User: The target is a DUF493 domain-containing protein from Campylobacter, possibly just one domain of it: MANISGASCEKATIEYPLLWEYKAVLQNEVSAKEKIENLLKNENFKIEFSKFSKGGKFISFKIRVFVRDEKHKNAIFELLAKISKIVL

The starting minibinder is: DEAQRRLQALADFIESKKGKQPPMIDEKLEILRAIILQILAAGRPLDSADLESVIQIAEHGMEVVANNDSPAGIQLRARFVAMKEYAEDLMQ

Modelled complex:
């Protein structure tokens, strides 16, 4: 997109590629972060600890992934969902 | 039950605001709505794990609309705050 177009766009759709942020909530275990990293090892991503649940049973991470299109974004969502209690 | 009814109402409210947000916000809200409907589809009373999920959903919802000063954004934020407080009270 041109800079002027970006400034004037009230976009009706999401424009790809972009850095999409997921929030994944997993069982609180030592390997939780490593599981995400292994799952996404072929992706352009950054992962950041977010917090523990109040009871300490769950751990959450913010994961930023450079996604090429909607199909790619949905594929990453599904991958994270396989190991997560919820993905936001 | 009351918790399920409130969750359904929240899902319905999110849907009622579709198309009234920037597309990125709409997409994130639809993800939250889908998860709410999955919790409800289990057809059982919400346990403590479900309530923790509800709190996570509500907190994320508040973040998603935090900078959306439209009437829809303000109303959505209020609904997420209320849902979080309700779920936290149930876990007491």
């Amino acid at each position: 997109m041109a800079n002027i177009s970006g400034a004037s766009c009230e976009k009706a759709t999401i424009e790809y590629p972009l850095l999409w942020e997921y929030k994944a909530v997993l069982q609180n275990e030592v390997s939780a972060k490593e599981k995400i990293e292994n799952l996404l090892k072929n992706e352009n991503f950054k992962i950041e600890f977010s917090k523990f649940s109040k009871g300490g049973k769950f751990i959450s991470f913010k994961i930023r992934v450079f996604v090429r299109d909607e199909k790619h974004k949905n594929a990453i969502f599904e991958l994270l969902a396989k190991i997560s209690k919820i993905v936001l | 039950d009351e918790a399920q009814r409130r969750l359904q109402a929240l899902a319905d409210f999110i849907e009622s605001k579709k198309g009234k947000q920037p597309p990125m916000i709409d997409e994130k809200l639809e993800i939250l709505r889908a998860i709410i409907l999955q919790i409800l589809a289990a057809g059982r009373p919400l346990d403590s794990a479900d309530l923790e999920s509800v709190i996570q959903i509500a907190e994320h919802g508040m973040e998603v609309v935090a900078n959306n000063d439209s009437p829809a954004g303000i109303q959505l934020r209020a609904r997420f705050v209320a849902m979080k407080e309700y779920a936290e009270d149930l876990m007491q």

Where do they meet?

Advisor: Binder helix 2 lies against target A12, T13, I14, L18, W20, K73 and L88. Helix 3 meets the target's strands at V25, K51, F58 and L88. The site thus mixes hydrophobic surface with positively charged lysines. All structures and binding changes here are computed, not measured.

User: Is E27F in the binder a gain-of-affinity substitution?

Advisor: No, it reduces predicted affinity. Binder E27, on helix 2, rests against target I14 and W20 and forms a salt bridge with target K73. Phenylalanine cannot pair with that charge, which may explain the loss, but the variant has no reliable pose to confirm it. The starting design remains the running best.

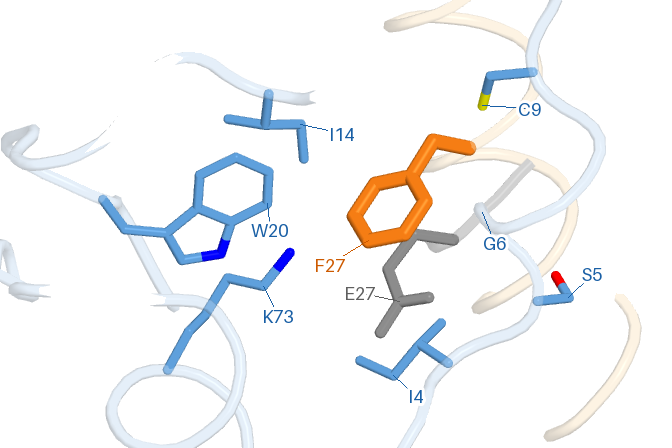
E27F is shown with the old side chain in gray, the new one in orange, and target residues including I14, W20 and K73 in blue. Only one of the repeated predictions is pictured each time, with dashes for its possible hydrogen bonds; only those that persist from model to model count as bonds in the text.

User: After S53E, does binding to the target go down?

Advisor: No, predicted binding stays level. Binder S53, on helix 3, only grazes target K85 and I86. Glutamate just brushes that lysine without forming a salt bridge, so its charge seems to add little. Serine stays.

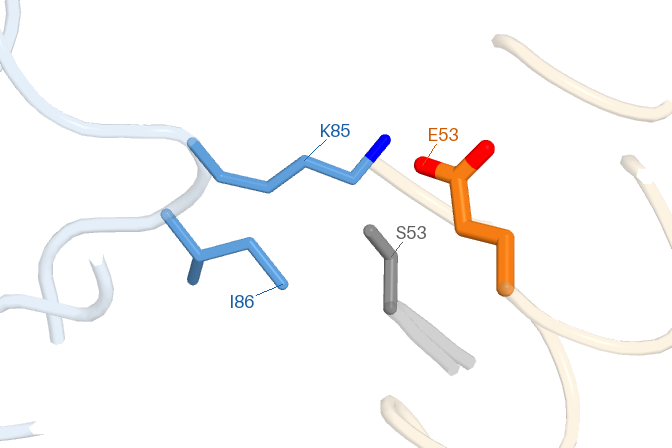
Binder S53E is shown with target K85 and I86.

User: Does H60D make this binder stickier?

Advisor: No, it is modelled as about equally sticky. Binder H60, on helix 3, leans on target L88. Aspartate keeps that contact and adds a salt bridge to target K23, but contacts elsewhere with target I14, W20 and F58 are lost. These changes may cancel out, and histidine stays.

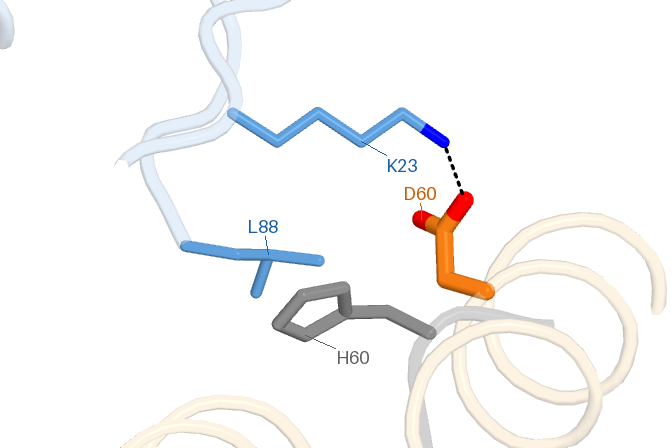
H60D is shown with target K23 and L88.

User: What's the likely effect of E63D?

Advisor: Likely no real change in predicted binding. Binder E63, on helix 3, is in marginal contact with target K23 and K62. The shorter aspartate forms a salt bridge with K62, but such pairs often gain little because water competes for both charges. The substitution is not kept.

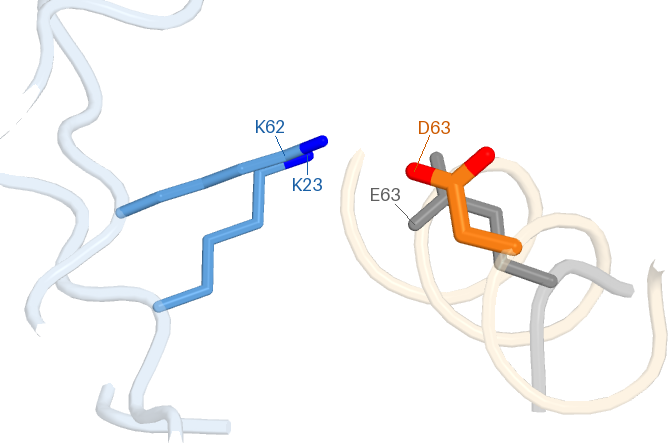
E63D is shown with target K23 and K62.

User: Is P23L a gain-of-affinity substitution?

Advisor: No, computed affinity falls. Binder P23, on helix 2, sits against target loop residues A12 and T13. The leucine variant cannot be placed with confidence, so it is only an inference that proline's compact, rigid ring suits this spot better. Proline stays.

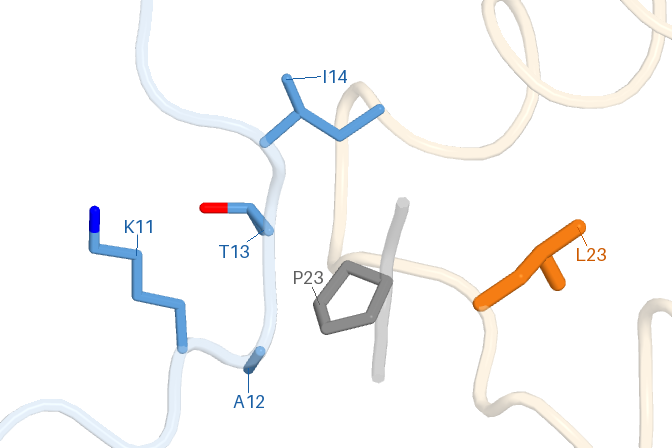
P23L, laid onto the earlier design's pose, is shown with target K11, A12, T13 and I14.

User: After I57R, does binding go down?

Advisor: Yes, predicted binding drops sharply. Binder I57, on helix 3, only skims target L88, and the arginine variant has no dependable pose. Losing so light a contact hardly explains the drop, though a long, charged side chain might disrupt nearby hydrophobic packing. Isoleucine stays.

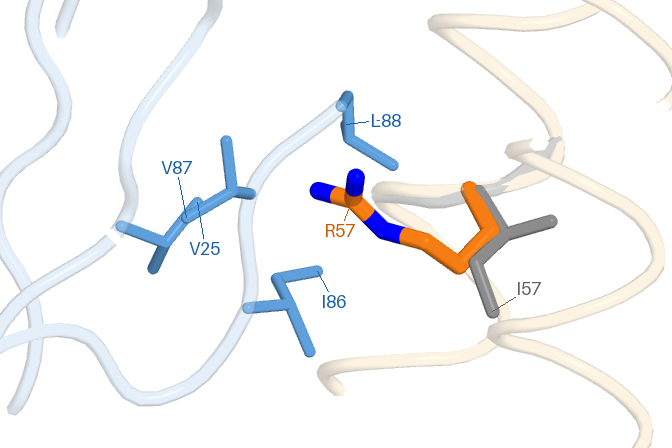
I57R, laid onto the earlier design's pose, is shown with target V25, I86, V87 and L88.

User: Does Q56V make the binder stickier?

Advisor: No, it is predicted to be about equally sticky. Binder Q56, on helix 3, lies against target V25, whereas valine meets target I86 instead. That looks like an even trade of hydrophobic contacts, and the starting design is still the running best.

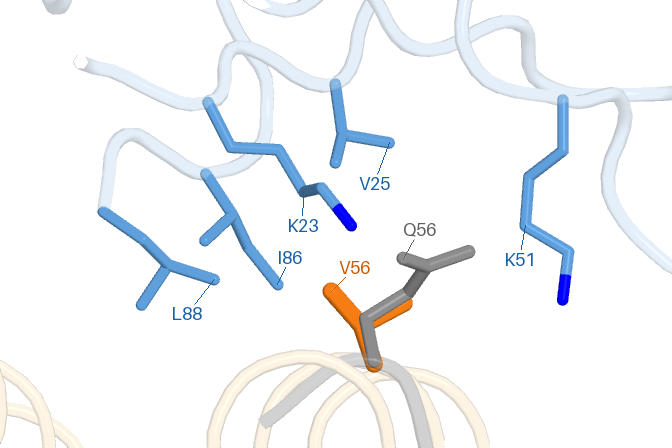
Q56V is shown with target residues including V25 and I86.

User: What's the likely effect of S53L?

Advisor: A large gain in predicted binding. Where the binder's serine hardly reaches target K85 and I86, leucine settles against both and against target F58. A larger nonpolar side chain probably fills this patch in a way that neither serine nor charged glutamate can.

Elsewhere, binder I35 gains contact with target I86 and L88, and binder S48 hydrogen-bonds to target K57, while binder Q56 leaves target V25. The S53L variant becomes the running best.

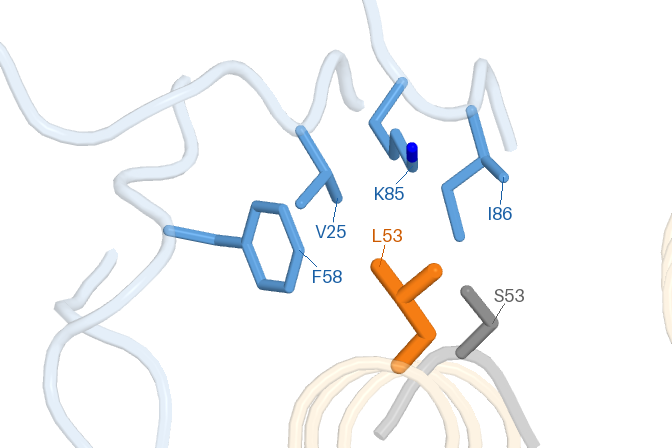
Binder S53L is shown with target V25, F58, K85 and I86.

User: On that background, is Q56I a gain-of-affinity substitution?

Advisor: Yes, predicted affinity improves. Binder Q56 now rests against target K51, while isoleucine contacts target V25 and S53. Its extra carbon may give it a reach that valine lacks, although the valine trial has serine at binder position 53, so the comparison is imperfect. Q56I joins the running best.

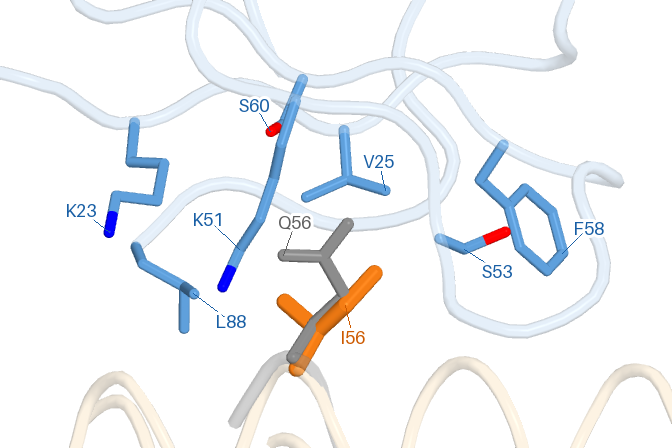
Q56I is shown with target residues including V25, K51 and S53.

User: After E52V, does binding go down?

Advisor: Yes, modelled binding goes down steeply. In the running best, binder E52 on helix 3 nestles into a target loop. It hydrogen-bonds to target S53 and the backbone of G55, G56 and K57, forms a salt bridge with K57, and touches F58.

Valine keeps only the F58 contact, and binder S48, A49 and I55 lose contacts too. The carboxylate appears to anchor the loop, and glutamate stays.

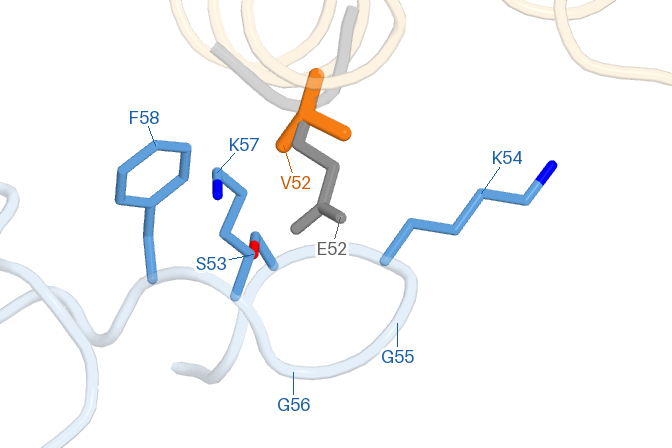
E52V is shown with target S53, K54, G55, G56, K57 and F58.

User: Does M24I make the binder stickier?

Advisor: Yes, it is predicted to be stickier. At this helix 2 position, methionine and isoleucine both contact target I14 and W20. Binder E63 also comes near the like-charged target E21, so the contacts do not explain the gain. Perhaps the less flexible isoleucine gives up less freedom on binding. M24I is carried forward.

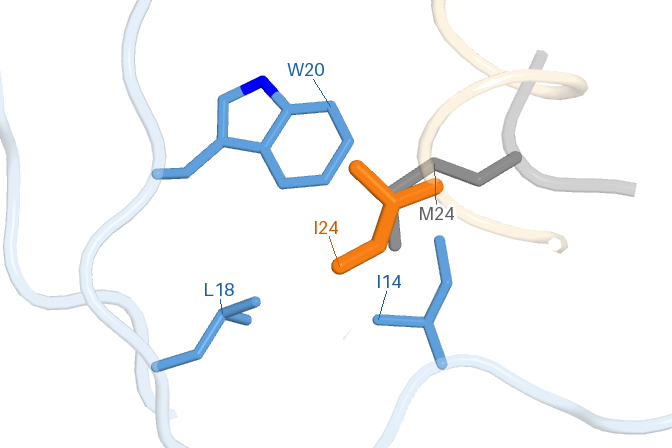
M24I is shown with target I14, L18 and W20.

User: What's the likely effect of E52Y?

Advisor: A large loss in computed binding. Tyrosine lies against target F52, S53 and F58, but glutamate's hydrogen bonds and salt bridge to the loop vanish, as do contacts elsewhere with target I14, K54 and K57. Together with the valine trial, this suggests that packing cannot replace the polar network. Glutamate stays.

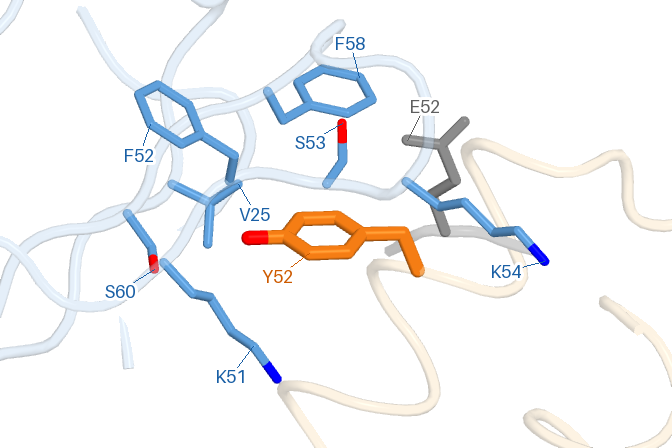
E52Y is shown with target residues including F52, S53 and F58.

User: Is I56W a gain-of-affinity substitution?

Advisor: No, it greatly reduces predicted affinity. Tryptophan keeps target V25 and trades target S53 for S60, I86 and L88, while binder E88 gains a salt bridge to target K54. On helix 2, however, binder P23 loses target A12 and T13, and binder I24 loses target W20. The bulky ring may lever that part of the interface apart. Isoleucine stays.

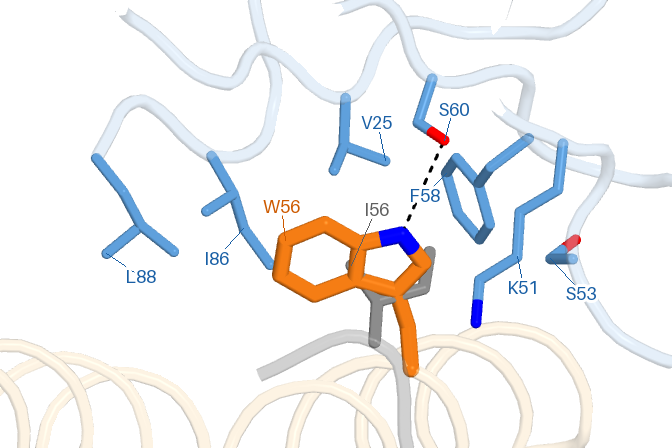
I56W is shown with target residues including V25, S53, S60, I86 and L88.

User: After I24V, does binding go down?

Advisor: No, it stays level in the prediction. Valine loses isoleucine's contact with target I14 but keeps target W20, suggesting that a compact, branched side chain against that ring is enough. The running best keeps isoleucine.

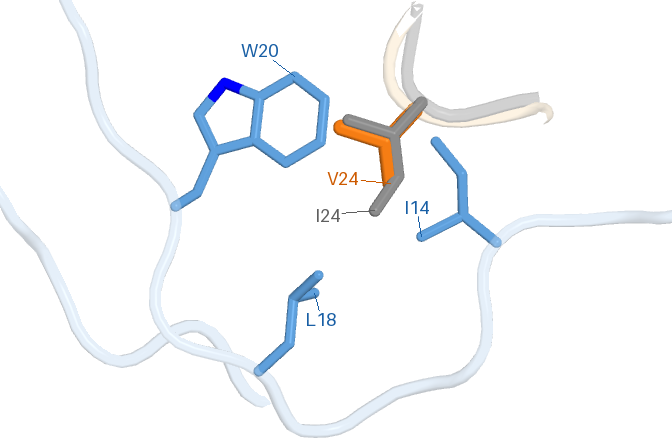
I24V is shown with target I14, L18 and W20.

User: Does I35A make the binder stickier?

Advisor: Yes, it is modelled as stickier. Binder I35, on helix 2, presses against target I86 and L88, whereas alanine scarcely reaches L88. In exchange, binder Q38 hydrogen-bonds to the backbone of target K85, and binder I57 closes against target L88. Removing bulk may let these neighbours seat better, and alanine also favors a helix. I35A enters the running best.

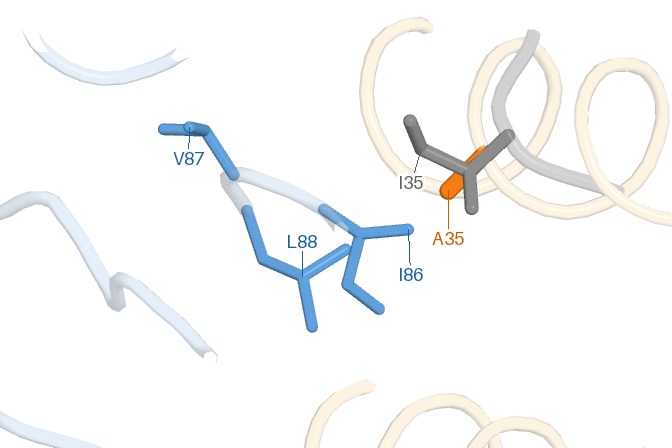
I35A is shown with target I86, V87 and L88.

User: What's the likely effect of E88V?

Advisor: No real change in binding is expected. Binder E88, on helix 4, touches target K54 without a salt bridge in this design, and valine does the same. The charge seems dispensable here, but the substitution is not kept.

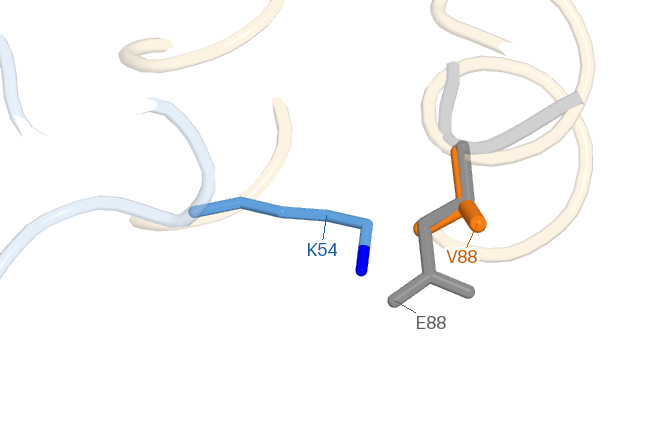
Binder E88V is shown with target K54.

User: Is A49Y a gain-of-affinity substitution?

Advisor: No, predicted affinity is essentially unchanged. Binder A49, on helix 3, already contacts target K57 and F58, and tyrosine finds the same partners. A salt bridge between binder E63 and target K62 is lost. The ring seems tolerated without net benefit, so alanine stays.

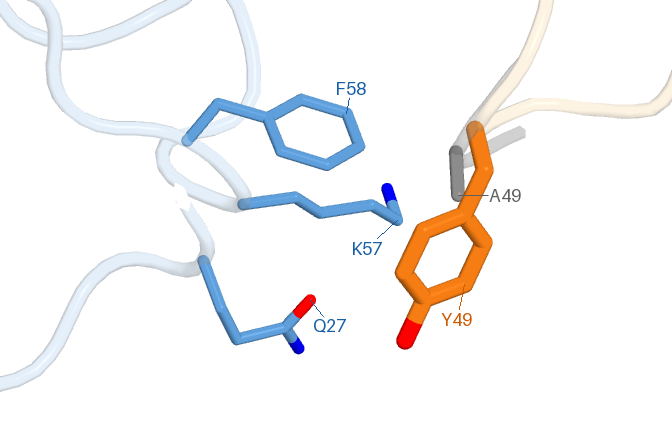
A49Y is shown with target Q27, K57 and F58.

User: Which design ranks best overall?

Advisor: The one carrying M24I, I35A, S53L and Q56I. It is predicted to bind far better than the start, and its interface is modelled with confidence.

Its sequence is: DEAQRRLQALADFIESKKGKQPPIIDEKLEILRAAILQILAAGRPLDSADLELVIIIAEHGMEVVANNDSPAGIQLRARFVAMKEYAEDLMQ

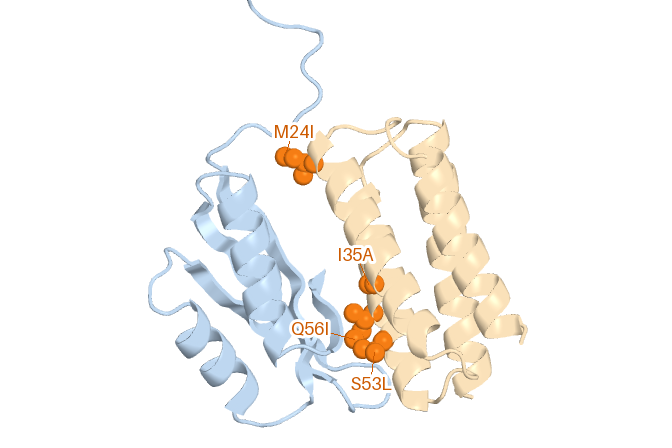
The whole final complex is shown with the target in pale blue, the binder in pale orange, and side chains that differ from the start as orange spheres.

User: What does this target want from a binder?

Advisor: On binder helix 3, the predictions favor a polar anchor beside medium-sized hydrophobic side chains. Glutamate at 52 holds the target loop from S53 to K57, leucine at 53 covers target F58 and I86, and isoleucine at 56 meets target V25. Isoleucine at 57 lies against target I86 and L88.

On binder helix 2, they favor proline at 23, isoleucine or valine at 24 against target W20, and glutamate at 27 paired with target K73. At binder position 35, alanine is preferred to isoleucine, apparently because it leaves its neighbours room.

The predictions argue against trading the binder's glutamates at 27 and 52 for hydrophobic or aromatic side chains, and against leucine at 23, tryptophan at 56 or arginine at 57. The substitutions tried at binder positions 49, 60, 63 and 88 make little computed difference, even those that add a salt bridge.